The target is a polymerase nucleotidyl transferase domain-containing protein from unclassified Bacteroidota.

Target sequence: MLNKQKIFQILLSNNENLKEFGIKKIGLFGSFTRNEQTTNSDIDFLIEFLPGRKTFDNYMDLYFYLKTLFNKEIDLKTVKSLPLNRNFTKTVLNEVEYATL

Starting minibinder: MSLAEKLKELAESDEGNLKKEYEIIVKALEEGKDEEVVERMVKKLKKSKKFSAEIIEKAAEDISEFLERAKKQGLSAEKTASMLMNKLIDIYQ

Backbone model:
């Protein structure tokens, strides 16, 4: 079963492709970070794009790239899309683990 | 403040409004009402008064192209709505 460690290994193995999307940071949160994932769990990624790189096409391209790479459903959130000063946002930011690309 | 009071504040927050918007968009996309989704987003951009007519027209074109591509590539209504709203939140910030 896919787990946090395997996700990071796959991300690191594909860092050149990921950099082409203009990703400043990519982090894992949710069930995979907490080791609570099931076979049907979505992979929750927190993305920070470099300025000017968050376009509809690039965002969709990244989604399908990651979906194919992991053969699982992907949920992509960005730091700017998280509501400020909410318990959910604080939980995400406290648990997120960033890949070293 | 009690846990119950905190949960009520969260339900009335900007996050709660985003959930309602998400559900409206998902339902419209499931019903094949893509043009209504574009019009809804254009109205929200106009209401903000932060954007020129030129920028809003470009956004409408981008949203229309996004919706067409999402359909062609088999993206679910839920994922389509999530991506659309994530991008629009970025524009407002």

Every structure and binding verdict here comes from computation, not from experimental measurement.

## Round 1

What happens when the starting binder takes E15R, R69L, A70E and K87G together?

Prediction: The modelled interaction gets weaker, and the starting design remains the parent sequence. In helix 4, R69 had formed salt bridges with target D57 and D61, which leucine cannot do. In helix 5, K87 had rested against target K54 and F56, and glycine has no side chain to offer them. The variant has no reliable placement, and no single swap can be blamed.

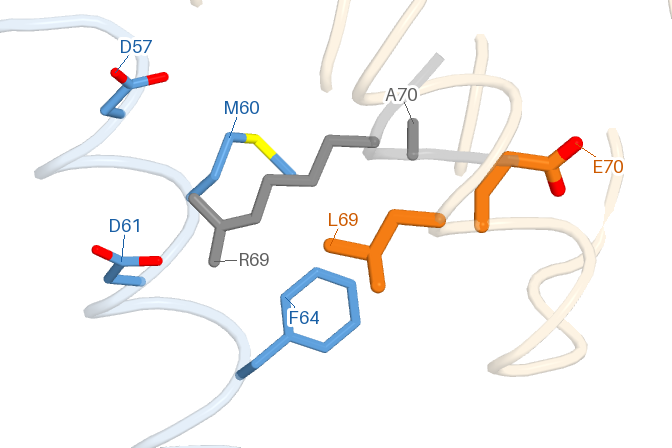
R69L and A70E near target D57, M60, D61 and F64, with old side chains gray, new ones orange and target residues blue. In every panel, a dashed line is a polar contact in that particular model; the text counts only contacts that most of the models share.

## Round 2

How does D90S, in helix 5, compare with the parent sequence?

Prediction: It is inferior by the score and is dropped. D90 lay against target K54, where its negative charge may have suited the lysine. The serine variant cannot be placed with confidence, so its contacts offer no explanation.

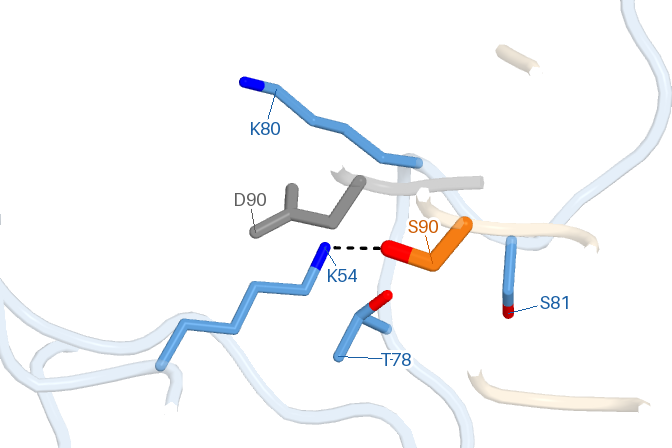
D90S beside target K54, T78, K80 and S81.

## Round 3

What does A59E do in helix 4?

Prediction: It brings a predicted gain and joins the parent sequence. Neither alanine nor glutamate touches the target steadily. Binder Q93 picks up a contact with target P83, but any link to the swap is unclear.

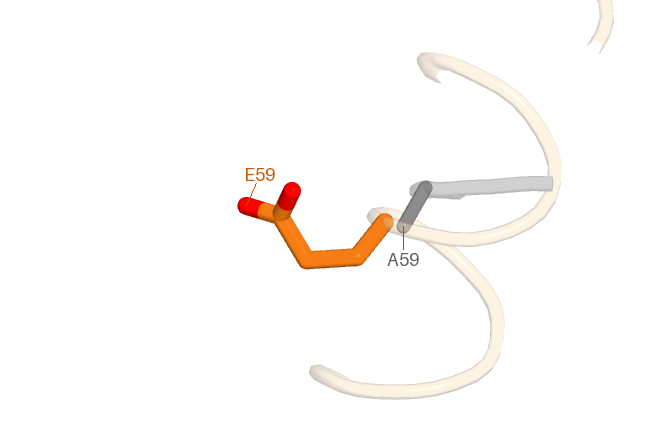
A59E, with no target residue near enough to draw.

## Round 4

How do K87A and D90T fare as a pair in helix 5?

Prediction: The pair is predicted to bind more tightly, and both swaps are kept. K87 had touched target K54, T55 and F56, while alanine touches only F56. D90 by now only grazed target K80, whereas threonine packs against target T78 and hydrogen-bonds to it, with a backbone hydrogen bond to K54 as well.

The binder shifts, its R69 letting go of target D57 and M60 as its F66 reaches target F64. A compact side chain at 87 and a polar partner for T78 may allow a closer fit, though the two effects cannot be separated.

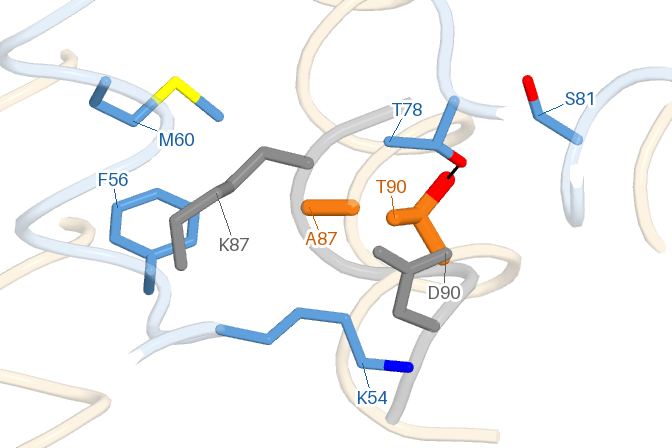
K87A and D90T with target K54, F56, M60, T78 and S81, the old binder overlaid on the new pose.

## Round 5

What follows from F66A in helix 4?

Prediction: The score is essentially unchanged, so F66 stays. The ring touched target F56, M60 and F64, and alanine still reaches F56 and M60. Binder K79 trades its salt bridge with target E73 for one with D42, and such rearrangements may offset the missing ring.

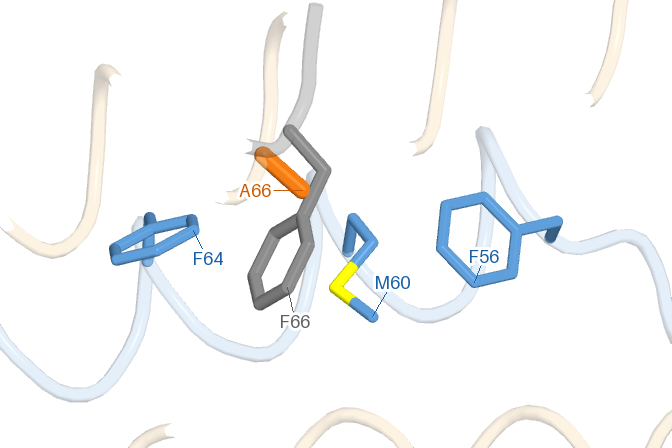
F66A against target F56, M60 and F64.

## Round 6

What is the effect of L75Y, in the loop between helices 4 and 5?

Prediction: The predicted effect is negative, and leucine is retained. L75 nestled against target Y63, F64 and K67, but tyrosine reaches only F64. The binder moves, and its K79 loses both target Y63 and a hydrogen bond to the backbone of I74. The larger, flatter side chain probably fits this spot less well.

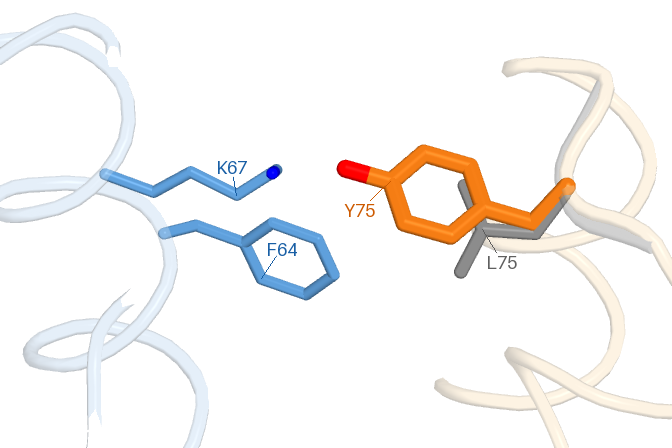
L75Y near target F64 and K67, the old binder overlaid on the new pose.

## Round 7

How does the binder respond to K6R in helix 1?

Prediction: The modelled interaction holds level, and the swap is left out. Both side chains are positive and neither has a lasting target contact, which fits the outcome even though the pose moves.

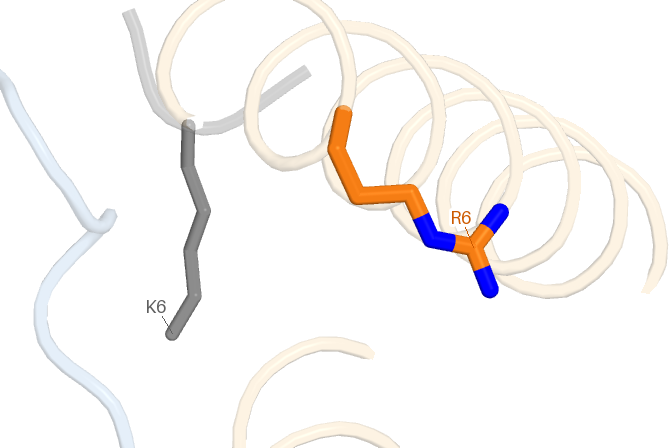
K6R, the old binder overlaid on the new pose, with no target residue in drawing range.

## Round 8

What comes of E15D, in the loop after helix 1?

Prediction: This variant is superior by the score and becomes the parent sequence. Glutamate touched target L84, while the shorter aspartate makes no steady contact. Withdrawing a charge from a hydrophobic neighbour could help, but the contacts do not settle the cause.

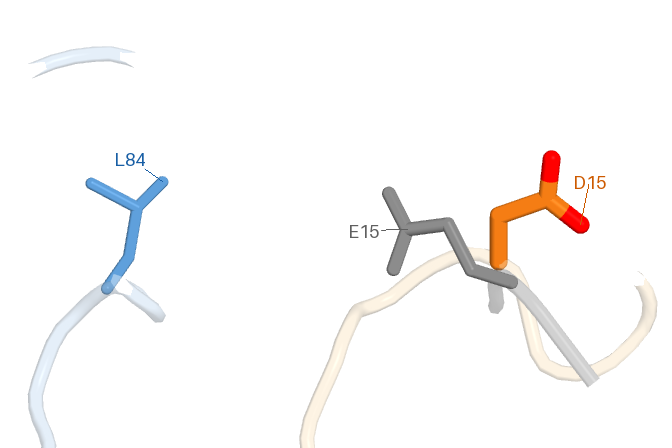
E15D and target L84.

## Round 9

Where does M83L, in helix 5, leave the design?

Prediction: There is no appreciable predicted change, and the parent sequence stands. Methionine lay against target Y59 and Y63, and leucine keeps only Y63. Binder A87 gains a contact with Y59 while binder I91 loses one. Either hydrophobic side chain appears acceptable at 83.

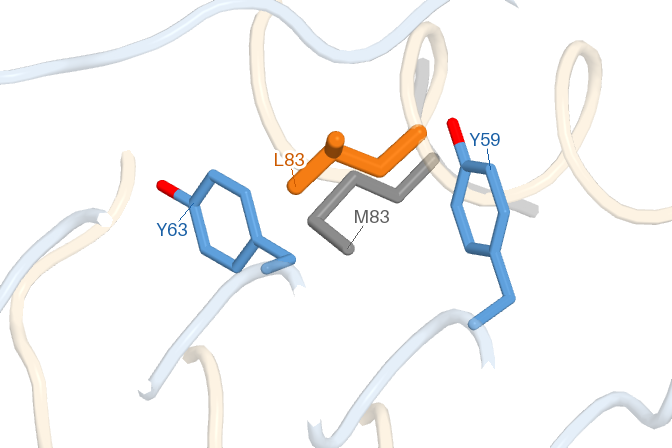
M83L beside target Y59 and Y63.

## Round 10

What if helix 5 takes S82E, M83L, I89L and I91V at once?

Prediction: The modelled interaction gets stronger, and all four swaps are carried forward. L83 now touches target M60 as well as Y59 and Y63. V91 keeps target K54 and T55 but exchanges Y59 for F56, and L89 rests on target S81 as isoleucine did. S82 had no steady partner, while E82 sits near target D75, a like charge that would normally repel.

Binder E12 also gains a hydrogen bond to target N85. Better hydrophobic packing is a plausible cause, but M83L alone was neutral and the other swaps were not tested singly.

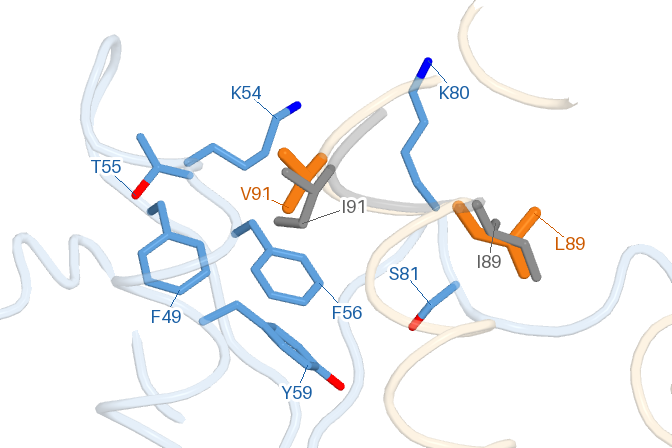
I89L and I91V among target F49, K54, T55, F56, Y59, K80 and S81.

## Round 11

How does L75A play out in the loop before helix 5?

Prediction: A large predicted loss follows, so L75 stays. Alanine holds none of leucine's contacts with target Y63, F64 and K67, and binder E12 loses its hydrogen bond to target N85. Taken with the tyrosine result, this suggests that the site needs a nonpolar side chain of about leucine's size and shape.

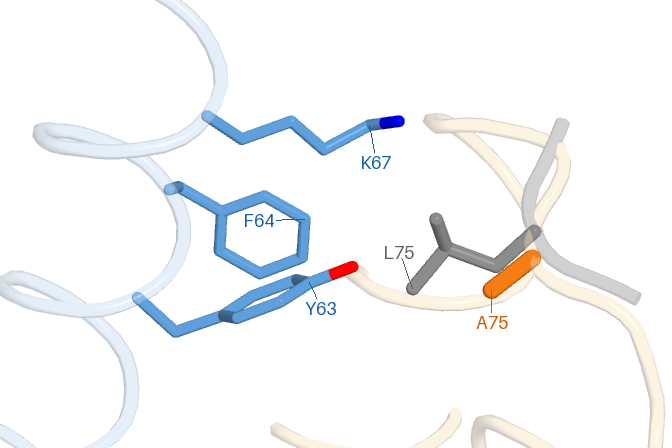
L75A facing target Y63, F64 and K67.

## Round 12

What does T90Y mean for helix 5?

Prediction: The predicted effect is neutral, and threonine remains. T90 packed against target T78 and hydrogen-bonded to it. Tyrosine spreads over target K77, T78 and S81, with backbone hydrogen bonds to the last two. Meanwhile, binder E9, E12 and L89 lose hold of target P83, N85 and S81 respectively, which may cancel any benefit.

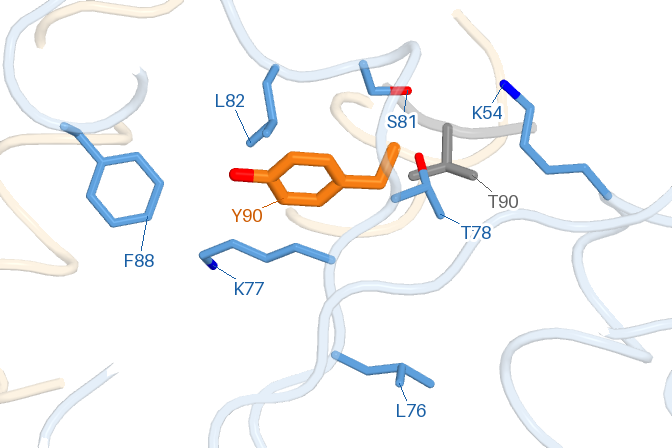
T90Y with target K54, L76, K77, T78, S81, L82 and F88.

## Round 13

How does A87L, in helix 5, affect the design?

Prediction: It is predicted to bind far more weakly and is discarded. Leucine touches target F56 and Y59 just as alanine did, but binder F66 loses target F64 and binder E12 loses target N85. The starting design accommodated a flexible lysine here, though in a different pose. In the present fit, a bulky branched side chain may wedge the surfaces apart.

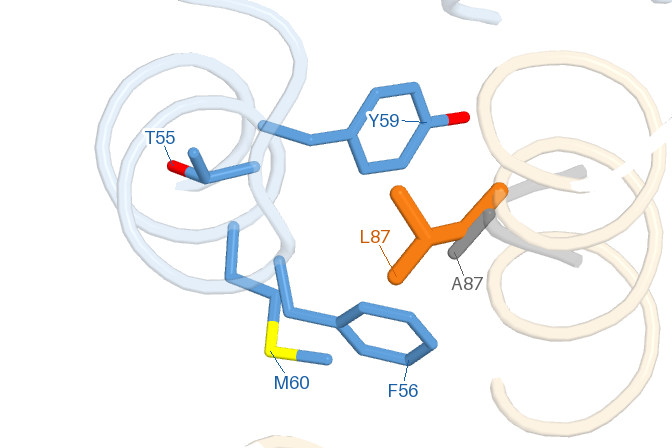
A87L near target T55, F56, Y59 and M60.

## Round 14

What results from M1K at the binder's N-terminus?

Prediction: The variant is on a par with the parent sequence and is not adopted. Methionine touched target F88, while lysine finds no steady partner. Binder E9 and E12 also release target P83 and N85, so this edge of the interface seems to contribute little.

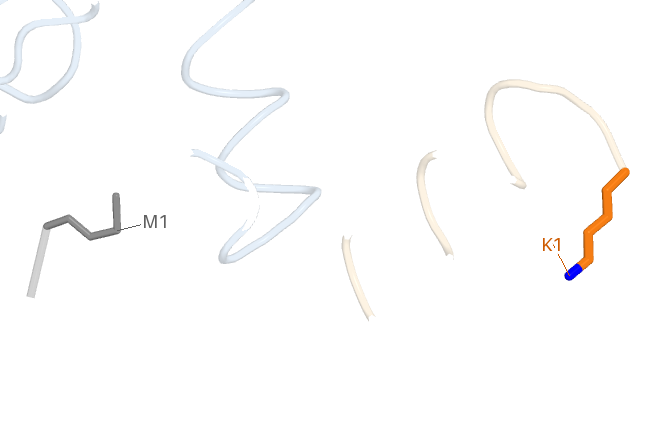
M1K, the old binder overlaid on the new pose, with no target residue close enough to show.

## Round 15

What happens with F66V in helix 4?

Prediction: The modelled interaction weakens, and F66 is kept. Valine retains target F56 and M60 but misses F64. Binder L75 also loses target Y63, and binder N86 loses its hydrogen bond to target Y59. Alanine missed F64 without penalty in an earlier parent sequence, so size alone is no explanation. Valine's branching, less suited to a helix, may disturb its neighbours.

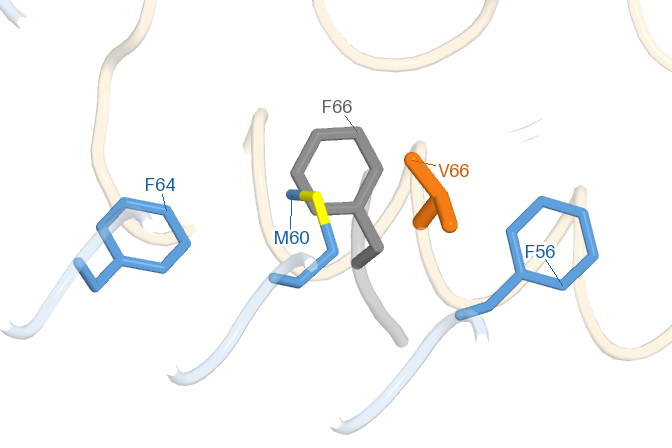
F66V against target F56, M60 and F64.

## Round 16

How do L75K in the loop and L83Y in helix 5 fare together?

Prediction: The predicted effect is strongly negative, and neither swap is kept. L75 had packed against target Y63, F64 and K67, and L83 against Y59, M60 and Y63. No dependable pose emerges for the variant. Lysine may clash in charge with target K67, and tyrosine may crowd the aromatic patch, but their shares are unknown.

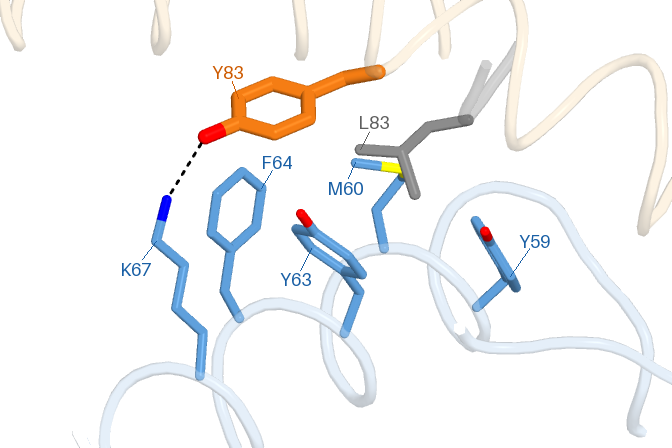
L83Y with target Y59, M60, Y63, F64 and K67.

## The resulting design

The best design is the one from round 10, carrying E15D, A59E, S82E, M83L, K87A, I89L, D90T and I91V. It is far superior to the start by the score, and its interface is modelled with confidence.

Final sequence: MSLAEKLKELAESDDGNLKKEYEIIVKALEEGKDEEVVERMVKKLKKSKKFSAEIIEKEAEDISEFLERAKKQGLSAEKTAELLMNALLTVYQ

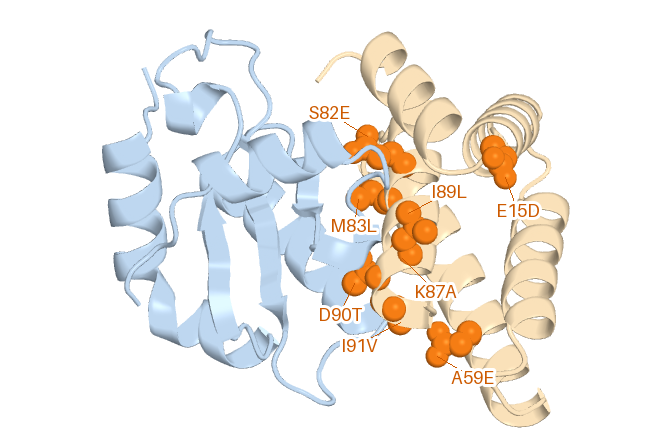
The whole final complex, with the target pale blue, the binder pale orange and side chains that differ from the start as orange spheres.

## What this target wants

The predictions favor covering the target's hydrophobic helical face, formed by F56, Y59, M60, Y63 and F64, with binder helices 4 and 5 and the loop between them. The clearest preferences are leucine at binder position 75 and a small alanine at 87. Position 83 accepts leucine or methionine. Phenylalanine suits 66, although alanine was tolerated. At 90, threonine and tyrosine do equally well against target T78.

Polar contacts surround this core in the model: binder R69 pairs with target D61, K79 with target E73, and N86 with target Y59. None of these three was tested by a swap of its own.

The predictions argue against alanine or tyrosine at 75, leucine at 87, valine at 66, the L75K and L83Y pair and, in the starting design, serine at 90.